# Mutating an antibody Fv against a ParE-like toxin

An aspartate on a helix of the target sat in the middle of the site, ringed by hydrogen bonds from a single antibody loop. The target was a ParE-like toxin domain protein from a bacterial type II toxin-antitoxin system, and the binder was an antibody Fv. All structures and binding effects described here were computed, and none was tested by experiment.

Target sequence: MALKILSTPTFNRVVKKMPARDKKVVDQVVMEITAAPAIGKEKKGDLAGVFVFKFKINKQETLLAYRLLPDKRKPQEVVLLNIGSHENFYTIMKR

Starting design: VH: QVQLVQSGAEVKKPGASVKVSCKASGYTFTDYFIHWVRQAPGQGLEWMGYIHPKSGVTNYHQNFKDRVTMTRDTSISTAYMELSRLRSDDTAVYYCARDFWAGQGDGFFDPWGQGTTVTVSS VL: DIVMSQSPSSLSASVGDRVTITCKSSQSLVFLLFGTNFLAWYQQKPGKSPKLLIYWADELESGVPDRFSGSGSGTDFTLTISSLQPEDFATYYCQQAFNPFTFGQGTKLEIK

This is the structural model for those sequences.
């Protein structure tokens, strides 16, 4: 069964501003996450249960944060939390 | 220049194993996934799986899952594909190919190695 | 697995002709987030490895002549060569990029 994709207002605001070609890169990354949900690095502490996948847009390192619901071992949904460069990425996520 | 150079042709008997190498040059080997694709004589292309050279994580097509092992040696920028319990219908050219995008196994392939012919005959 | 069907299987054409090759998938190749089509086209000459021509259905790879173009969406895709050159005689493959990745059976383009 294919994973359902959900997104937060934070994620949506960032991607809305992206050029069309960059959105295609995001499509590609999200599609890969749905096919192999454990590909991201699972975070710890305040961000327990959050996965972060690193990729590049226009040679710039970019992070995508997501959760797997209801359970990382048998996920049914991927929740896209945030996307952006390294600076303050995790600080915004800790709310 | 980005290059993938594969090991030479192999002739094997049914039941044997074959291990094909793929040496990368001209880019950072650990940044890009390596895929393996085969082509039987006069036939189309069949994706077998990939390896992420940095982590060693693999993803195999279900048809090969029980017989294929993909590995790498990052110290010599080389990926390997081993296929065991060979059958006559495994006769094919085996290609390694780099994923087009860094850090992703997205399934667009560029460049390809030159191919390695594996012949399985009794 | 997603089945990819190409048409025609072979084609004879002359230098200067406009050529179209079609590819149909058993499932939609549109990713719903932003609508990207995960379809590529490859060229393979005899005794050589495949060469990427087009990705995302219509995006031309760097160094590929602009006489090549891709179009289509969903399940139906077309590769067009606007004015055939001698070096274009080859076998062409479409390939879908939803894991597990699959290829069409190929279209052999021959000189008339």
């Amino acid at each position: 069964m294919a994973l359902k994709i959900l997104s937060t207002p934070t994620f949506n605001r960032v991607v809305k501003k992206m050029p069309a070609r960059d959105k295609k890169v995001v499509d590609q990354v999200v599609m890969e996450i749905t096919a192999a949900p454990a590909i991201g690095k699972e975070k710890k502490g305040d961000l327990a249960g959050v996965f972060v996948f690193k990729f590049k847009i226009n040679k710039q390192e970019t992070l995508l944060a997501y959760r797997l619901l209801p359970d990382k071992r048998k996920p049914q949904e991927v929740v896209l939390l945030n996307i952006g460069s390294h600076e303050n990425f995790y600080t915004i996520m800790k709310r | 220049q980005v290059q993938l150079v594969q090991s030479g042709a192999e002739v094997k008997k049914p039941g044997a194993s074959v291990k094909v190498s793929c040496k990368a040059s001209g880019y950072t080997f650990t940044d890009y996934f390596i895929h393996w694709v085969r082509q039987a004589p006069g036939q189309g292309l069949e994706w077998m799986g990939y390896i992420h050279p940095k982590s060693g994580v693999t993803n195999y097509h279900q048809n090969f899952k029980d017989r294929v092992t993909m590995t790498r040696d990052t110290s010599i920028s080389t990926a390997y594909m081993e296929l065991s319990r060979l059958r006559s219908d495994d006769t094919a050219v085996y290609y390694c190919a780099r994923d087009f995008w860094a850090g992703q196994g997205d399934g667009f392939f560029d460049p390809w190695g030159q191919g390695t012919t594996v012949t399985v005959s009794s | 697995d997603i089945v990819m069907s190409q048409s025609p299987s072979s084609l004879s054409a002359s230098v200067g002709d406009r050529v179209t090759i079609t590819c149909k998938s058993s499932q939609s190749l549109v990713f719903l987030l932003f609508g990207t089509n995960f379809l590529a086209w490859y060229q393979q000459k005899p005794g050589k490895s495949p060469k990427l021509l087009i990705y995302w259905a219509d995006e031309l790879e760097s160094g590929v002549p602009d006489r090549f173009s891709g179009s289509g969406s969903g399940t139906d895709f077309t590769l067009t060569i606007s004015s055939l050159q001698p070096e274009d005689f080859a076998t062409y493959y479409c390939q879908q990029a939803f894991n597990p990745f699959t290829f069409g059976q190929g279209t052999k383009l021959e000189i008339k």

The prefixes H: and L: mark the binder's heavy and light chains, and target residues carry no prefix. Numbering runs sequentially along each chain and follows no antibody scheme.

In the starting model, CDR-L1 surrounded that aspartate, Asp27, and laid hydrophobic side chains against Ile5, Val15, Val26, Val30 and Met31. CDR-L2 paired acidic residues with Arg21 and Lys24, CDR-L3 touched Met31, and CDR-H3 reached Gln28 and Glu32. Each variant was made from, and compared with, the baseline, meaning the best design up to that point.

1. Predicted binding by the L:phenylalanine 31 to histidine variant trailed that of the baseline by a wide margin. In CDR-L1, the phenyl ring had rested against Ile5, Asp27, Val30 and Met31, whereas the variant could not be placed reliably on the target. A smaller, more polar ring probably suited this largely hydrophobic patch poorly.

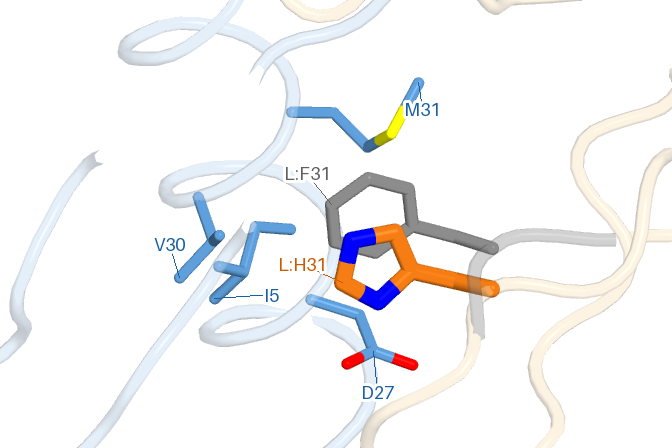
L:Phenylalanine 31 to histidine, with the old side chain gray, the new one orange, and target residues Ile5, Asp27, Val30 and Met31 blue. Dashes in these pictures mark polar contacts in a single prediction; the description keeps to bonds found in a majority of the models.

2. According to the structural model, H:tryptophan 101 to leucine left binding about the same. The CDR-H3 tryptophan had packed against Gln28 and hydrogen-bonded to it, while leucine leaned on Val25. The hydrogen bond from H:Asp106 to Gln28 and the salt bridge from L:Glu59 to Arg21 also disappeared. New hydrophobic contact may have offset these losses, but the baseline kept tryptophan.

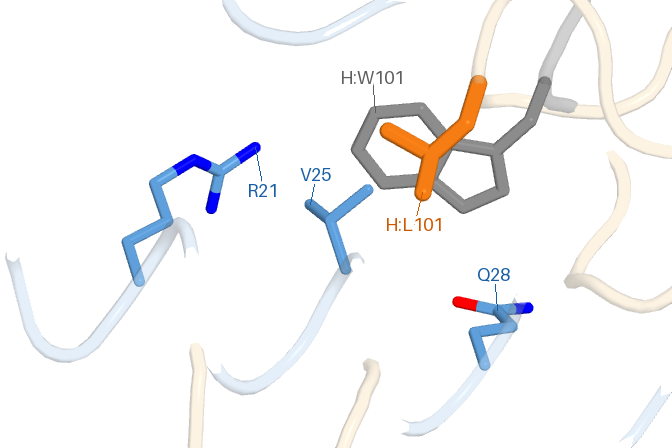
H:Tryptophan 101 to leucine, beside target Arg21, Val25 and Gln28.

3. On a quick computed look, L:tyrosine 55 to tryptophan seemed binding-neutral. This framework position exchanged a hydrogen bond to Arg21 for packing against it, and neighboring L:Trp56 lost its own packing on that arginine. One contact apparently stood in for another, and the mutation was not carried forward.

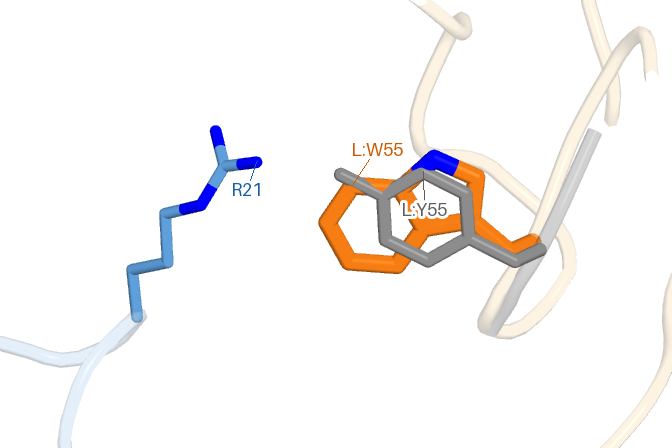
L:Tyrosine 55 to tryptophan, next to target Arg21.

4. With L:phenylalanine 38 to tyrosine, predicted affinity fell steeply. The CDR-L1 phenylalanine had lain against Asp27, Gln28 and Met31, and the variant gave no dependable bound structure. Tyrosine adds only a hydroxyl, but in a snug site that group needs both room and a hydrogen-bond partner, and it may have been costly to bury.

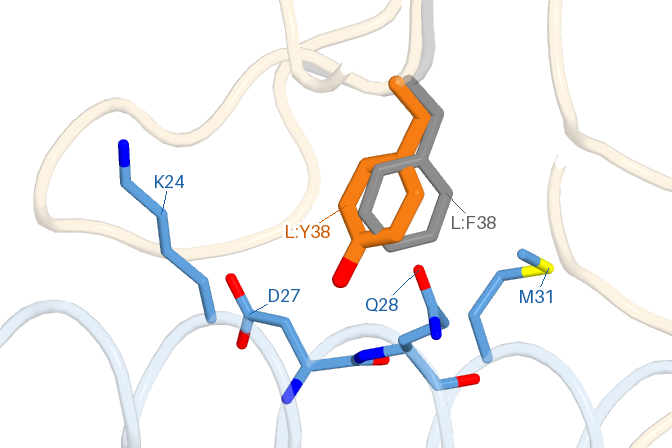
L:Phenylalanine 38 to tyrosine, laid onto the earlier design's pose, with target Lys24, Asp27, Gln28 and Met31.

5. For H:glycine 105 to arginine, the modeled binding outlook was positive. Glycine had offered Glu32 only a backbone hydrogen bond from CDR-H3, whereas arginine packed against it and formed a salt bridge. Pairing opposite charges plausibly outweighed the loss of the hydrogen bond between H:Asp106 and Gln28. This variant became the baseline.

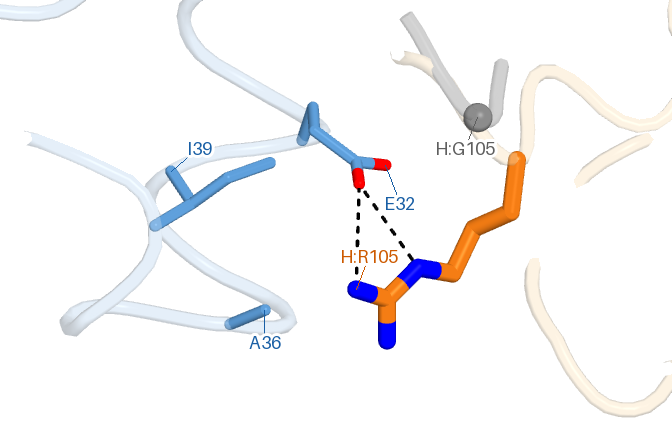
H:Glycine 105 to arginine, near target Glu32, Ala36 and Ile39.

6. Computed binding by the L:phenylalanine 98 to glutamate variant lagged behind the baseline. Both side chains packed against Met31 from CDR-L3. Elsewhere, H:Gln104 gained a hydrogen bond to Gln28 and L:Leu33 lost its packing against Leu80. A carboxylate is expensive to pull out of water, and methionine probably offered little in return, so phenylalanine stayed.

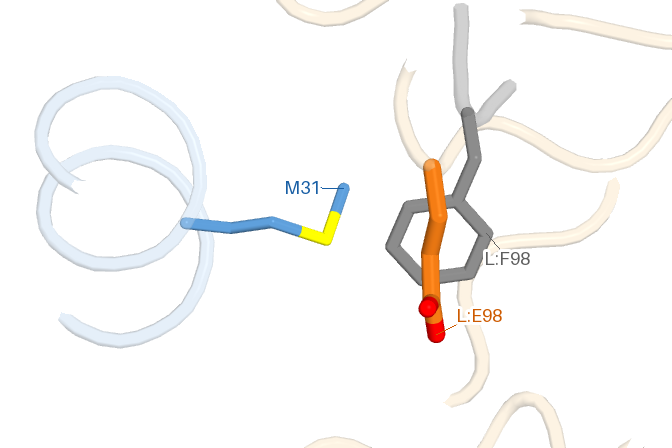
L:Phenylalanine 98 to glutamate, beside target Met31.

7. According to the model, L:phenylalanine 31 to lysine greatly decreased binding. No trustworthy arrangement replaced the ring's contacts with Ile5, Asp27, Val30 and Met31. Lysine has a long hydrocarbon stem, but it is flexible and ends in a charge. Together with the histidine result, this suggested that the patch preferred a broad, nonpolar surface.

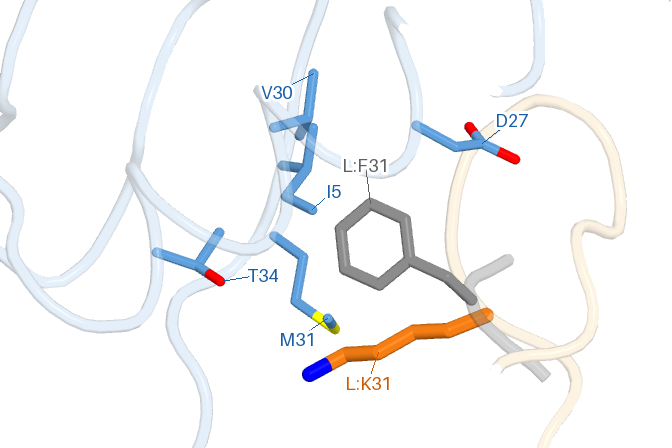
L:Phenylalanine 31 to lysine, among target Ile5, Asp27, Val30, Met31 and Thr34.

8. At a glance, L:threonine 36 to tyrosine seemed to hurt predicted binding badly. This CDR-L1 threonine had packed against Lys24 and Asp27, hydrogen-bonding to the aspartate through both backbone and side chain. The variant's placement was uncertain. Tyrosine also has a hydroxyl, but probably held it too far from the backbone to repeat that double grip.

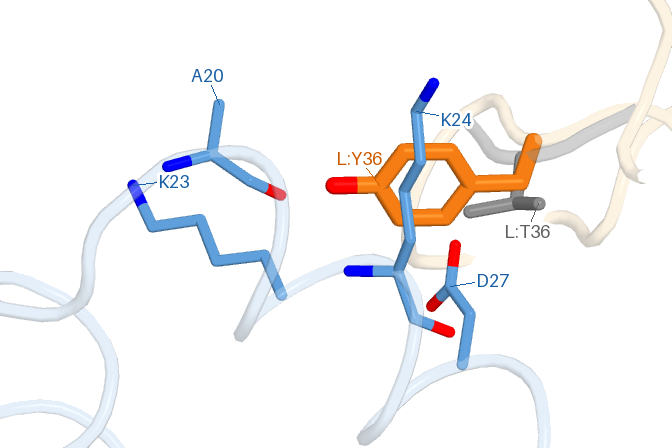
L:Threonine 36 to tyrosine, laid onto the earlier design's pose, with target Ala20, Lys23, Lys24 and Asp27.

9. With L:threonine 36 to aspartate, expected affinity dropped sharply, and no convincing complex emerged. Aspartate is close to threonine in size, and nearby Lys23 and Lys24 might have welcomed its charge. However, it removed the hydroxyl that bonded to Asp27 and likely set two negative charges side by side.

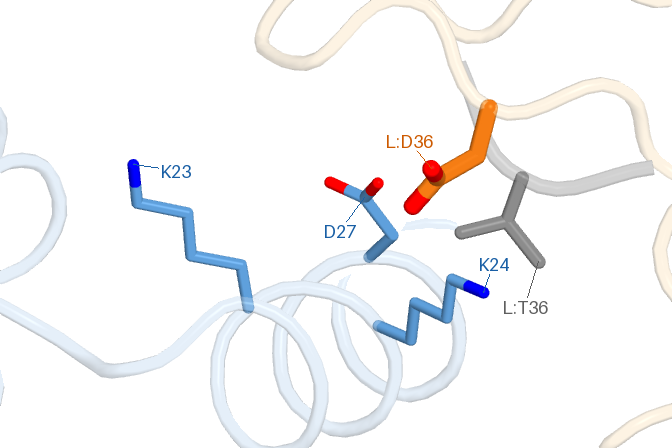
L:Threonine 36 to aspartate, near target Lys23, Lys24 and Asp27.

10. For H:arginine 105 to asparagine, the computed binding outlook was negative. The shorter, neutral side chain only grazed Glu32, and the salt bridge was gone. H:Asp106 regained its hydrogen bond to Gln28 and L:Trp56 packed against that glutamine, while L:Leu33 lost its packing against Leu80. Arginine's reach and charge appeared to matter more than polarity alone, and it was retained.

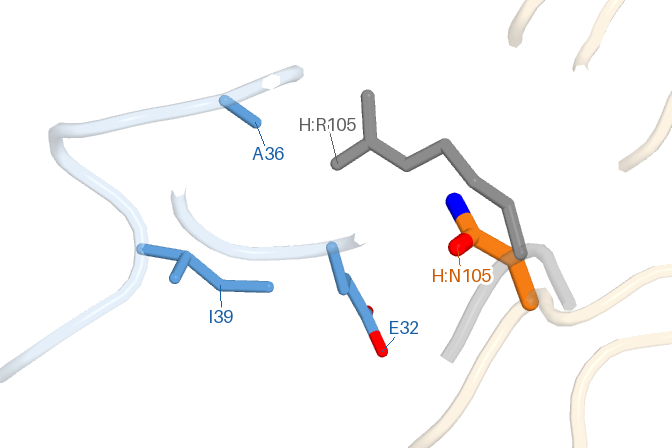
H:Arginine 105 to asparagine, with target Glu32, Ala36 and Ile39.

11. Predicted binding by the L:phenylalanine 98 to tyrosine variant surpassed that of the baseline. The ring still lay against Met31, and the only other difference was lost packing between L:Leu33 and Leu80, so the contacts did not explain the gain. Unlike glutamate, tyrosine at least preserved an uncharged aromatic face. It joined H:Arg105 in the new baseline.

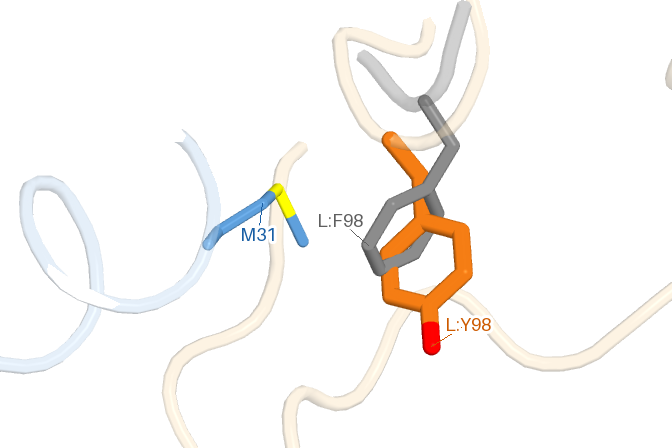
L:Phenylalanine 98 to tyrosine, beside target Met31.

12. In the structural model, L:leucine 33 to isoleucine decreased binding severely. The CDR-L1 leucine had packed against Val30, but its isomer merely brushed Ile5, Asp27, Val30 and Leu80. H:Asp106 gained packing against Gln28 but came close to the like-charged Glu32. Branching next to the backbone may have spoiled the loop's fit despite similar hydrophobicity.

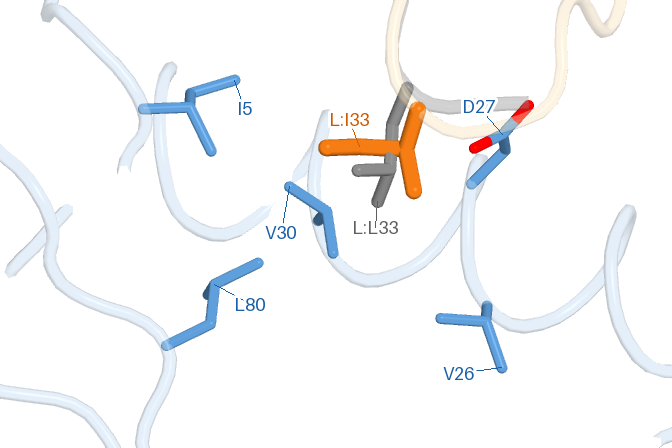
L:Leucine 33 to isoleucine, among target Ile5, Val26, Asp27, Val30 and Leu80.

13. A fresh pass on L:phenylalanine 38 to tyrosine, now alongside H:Arg105 and L:Tyr98, pointed to much weaker predicted binding. The ring's packing against Asp27, Gln28 and Met31 again gave way to an unreliable complex. The two mutations in other loops had apparently done nothing to accommodate the hydroxyl.

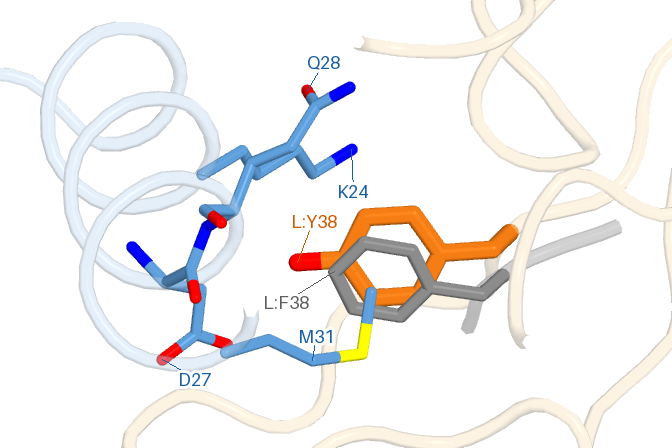
L:Phenylalanine 38 to tyrosine, with target Lys24, Asp27, Gln28 and Met31.

14. With L:leucine 33 to histidine, modeled affinity fell far below the baseline. Histidine gave up Val30, packed against Phe11 and Leu80, and hydrogen-bonded to Asp27. These contacts looked useful and did not account for the loss, though burying a polar ring among hydrophobic residues may have cost more than they returned.

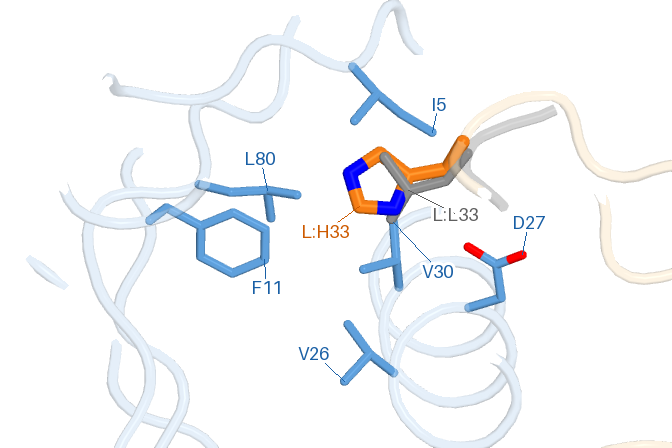
L:Leucine 33 to histidine, among target Ile5, Phe11, Val26, Asp27, Val30 and Leu80.

15. For L:leucine 32 to glycine, the predicted binding outlook was positive. Leucine had made no lasting target contact, and glycine only skimmed Asp27, but their CDR-L1 neighbors changed partners. L:Phe31 traded Asp27 for Thr34, while L:Leu33 traded Val30 for Phe11 and added a backbone hydrogen bond to Asp27. Glycine allows backbone angles that other residues resist, which may have let the loop settle around the aspartate. This variant became the baseline.

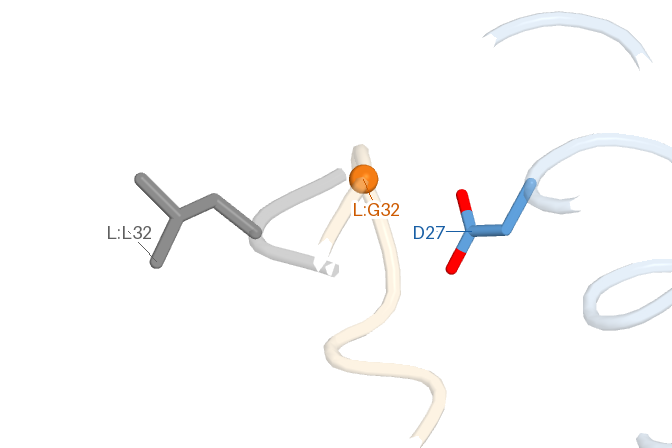
L:Leucine 32 to glycine, near target Asp27.

16. With L:Gly32 in place, computed binding by the L:phenylalanine 38 to tyrosine variant trailed that of the baseline. Tyrosine kept the packing against Gln28 and Met31 and hydrogen-bonded to both the backbone and side chain of Gln28. However, that glutamine lost its packing with H:Trp101 and its hydrogen bond with L:Trp56. The deficit was smaller than before, but the hydroxyl seemed to displace existing partners, and phenylalanine stayed.

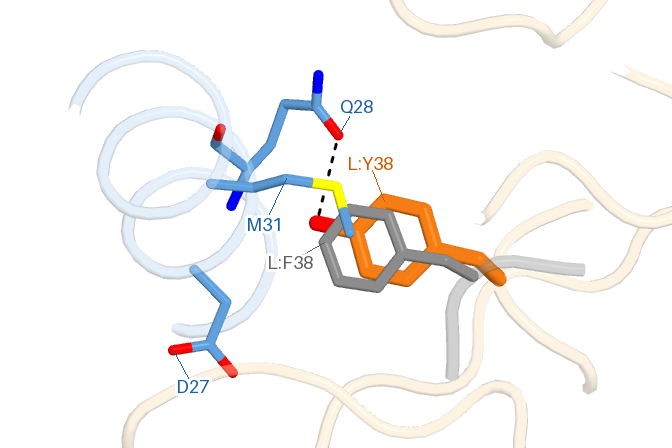
L:Phenylalanine 38 to tyrosine, beside target Asp27, Gln28 and Met31.

The best design overall combined H:glycine 105 to arginine, L:phenylalanine 98 to tyrosine and L:leucine 32 to glycine. Its interface was modeled with confidence, and it was predicted to bind far better than the starting design.

Final design: VH: QVQLVQSGAEVKKPGASVKVSCKASGYTFTDYFIHWVRQAPGQGLEWMGYIHPKSGVTNYHQNFKDRVTMTRDTSISTAYMELSRLRSDDTAVYYCARDFWAGQRDGFFDPWGQGTTVTVSS VL: DIVMSQSPSSLSASVGDRVTITCKSSQSLVFGLFGTNFLAWYQQKPGKSPKLLIYWADELESGVPDRFSGSGSGTDFTLTISSLQPEDFATYYCQQAYNPFTFGQGTKLEIK

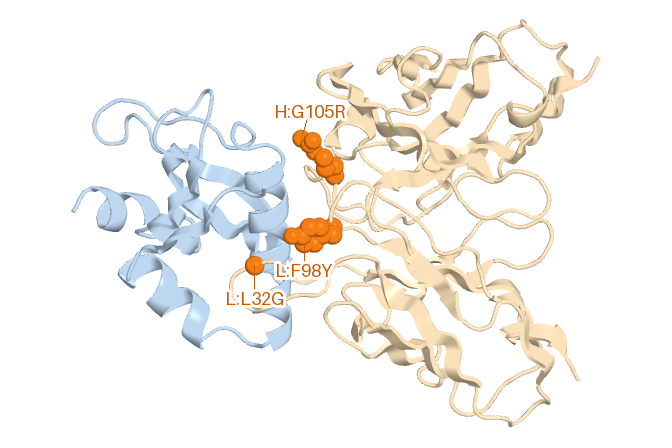
The whole final complex, with the target pale blue, the binder pale orange, and side chains that differ from the start shown as orange spheres.

Against this target, the predictions favored a CDR-L1 that wrapped Asp27 in neutral hydrogen-bond donors: the backbones of L:Leu33, L:Phe34, L:Gly35 and L:Thr36, plus the threonine's hydroxyl. Glycine at L:32 seemed to help the loop take that shape. Around this center they favored well-fitted nonpolar side chains, with L:Phe31 over Ile5, Val30 and Met31, L:Leu33 against Phe11, and L:Phe38 against Gln28 and Met31. At L:98, also facing Met31, an aromatic ring was preferred, and tyrosine did best of those tried.

Near Glu32, the predictions favored arginine at H:105, although the final model showed a backbone hydrogen bond there in place of the salt bridge, so charge pairing may not have been the whole reason. L:Trp56 against the helix, and L:Asp58 and L:Glu59 facing the basic patch of Arg21 and Lys24, also carried the interface but were never mutated. H:101 and L:55 each tolerated the one alternative tried.

The predictions disfavored polar or charged side chains at L:31, isoleucine or histidine at L:33, a bulky or acidic residue at L:36, an added hydroxyl at L:38, and an acid at L:98. Even changes that looked conservative were costly in the closely fitted CDR-L1, where the one favorable mutation fell on a residue that had made no lasting contact with the target.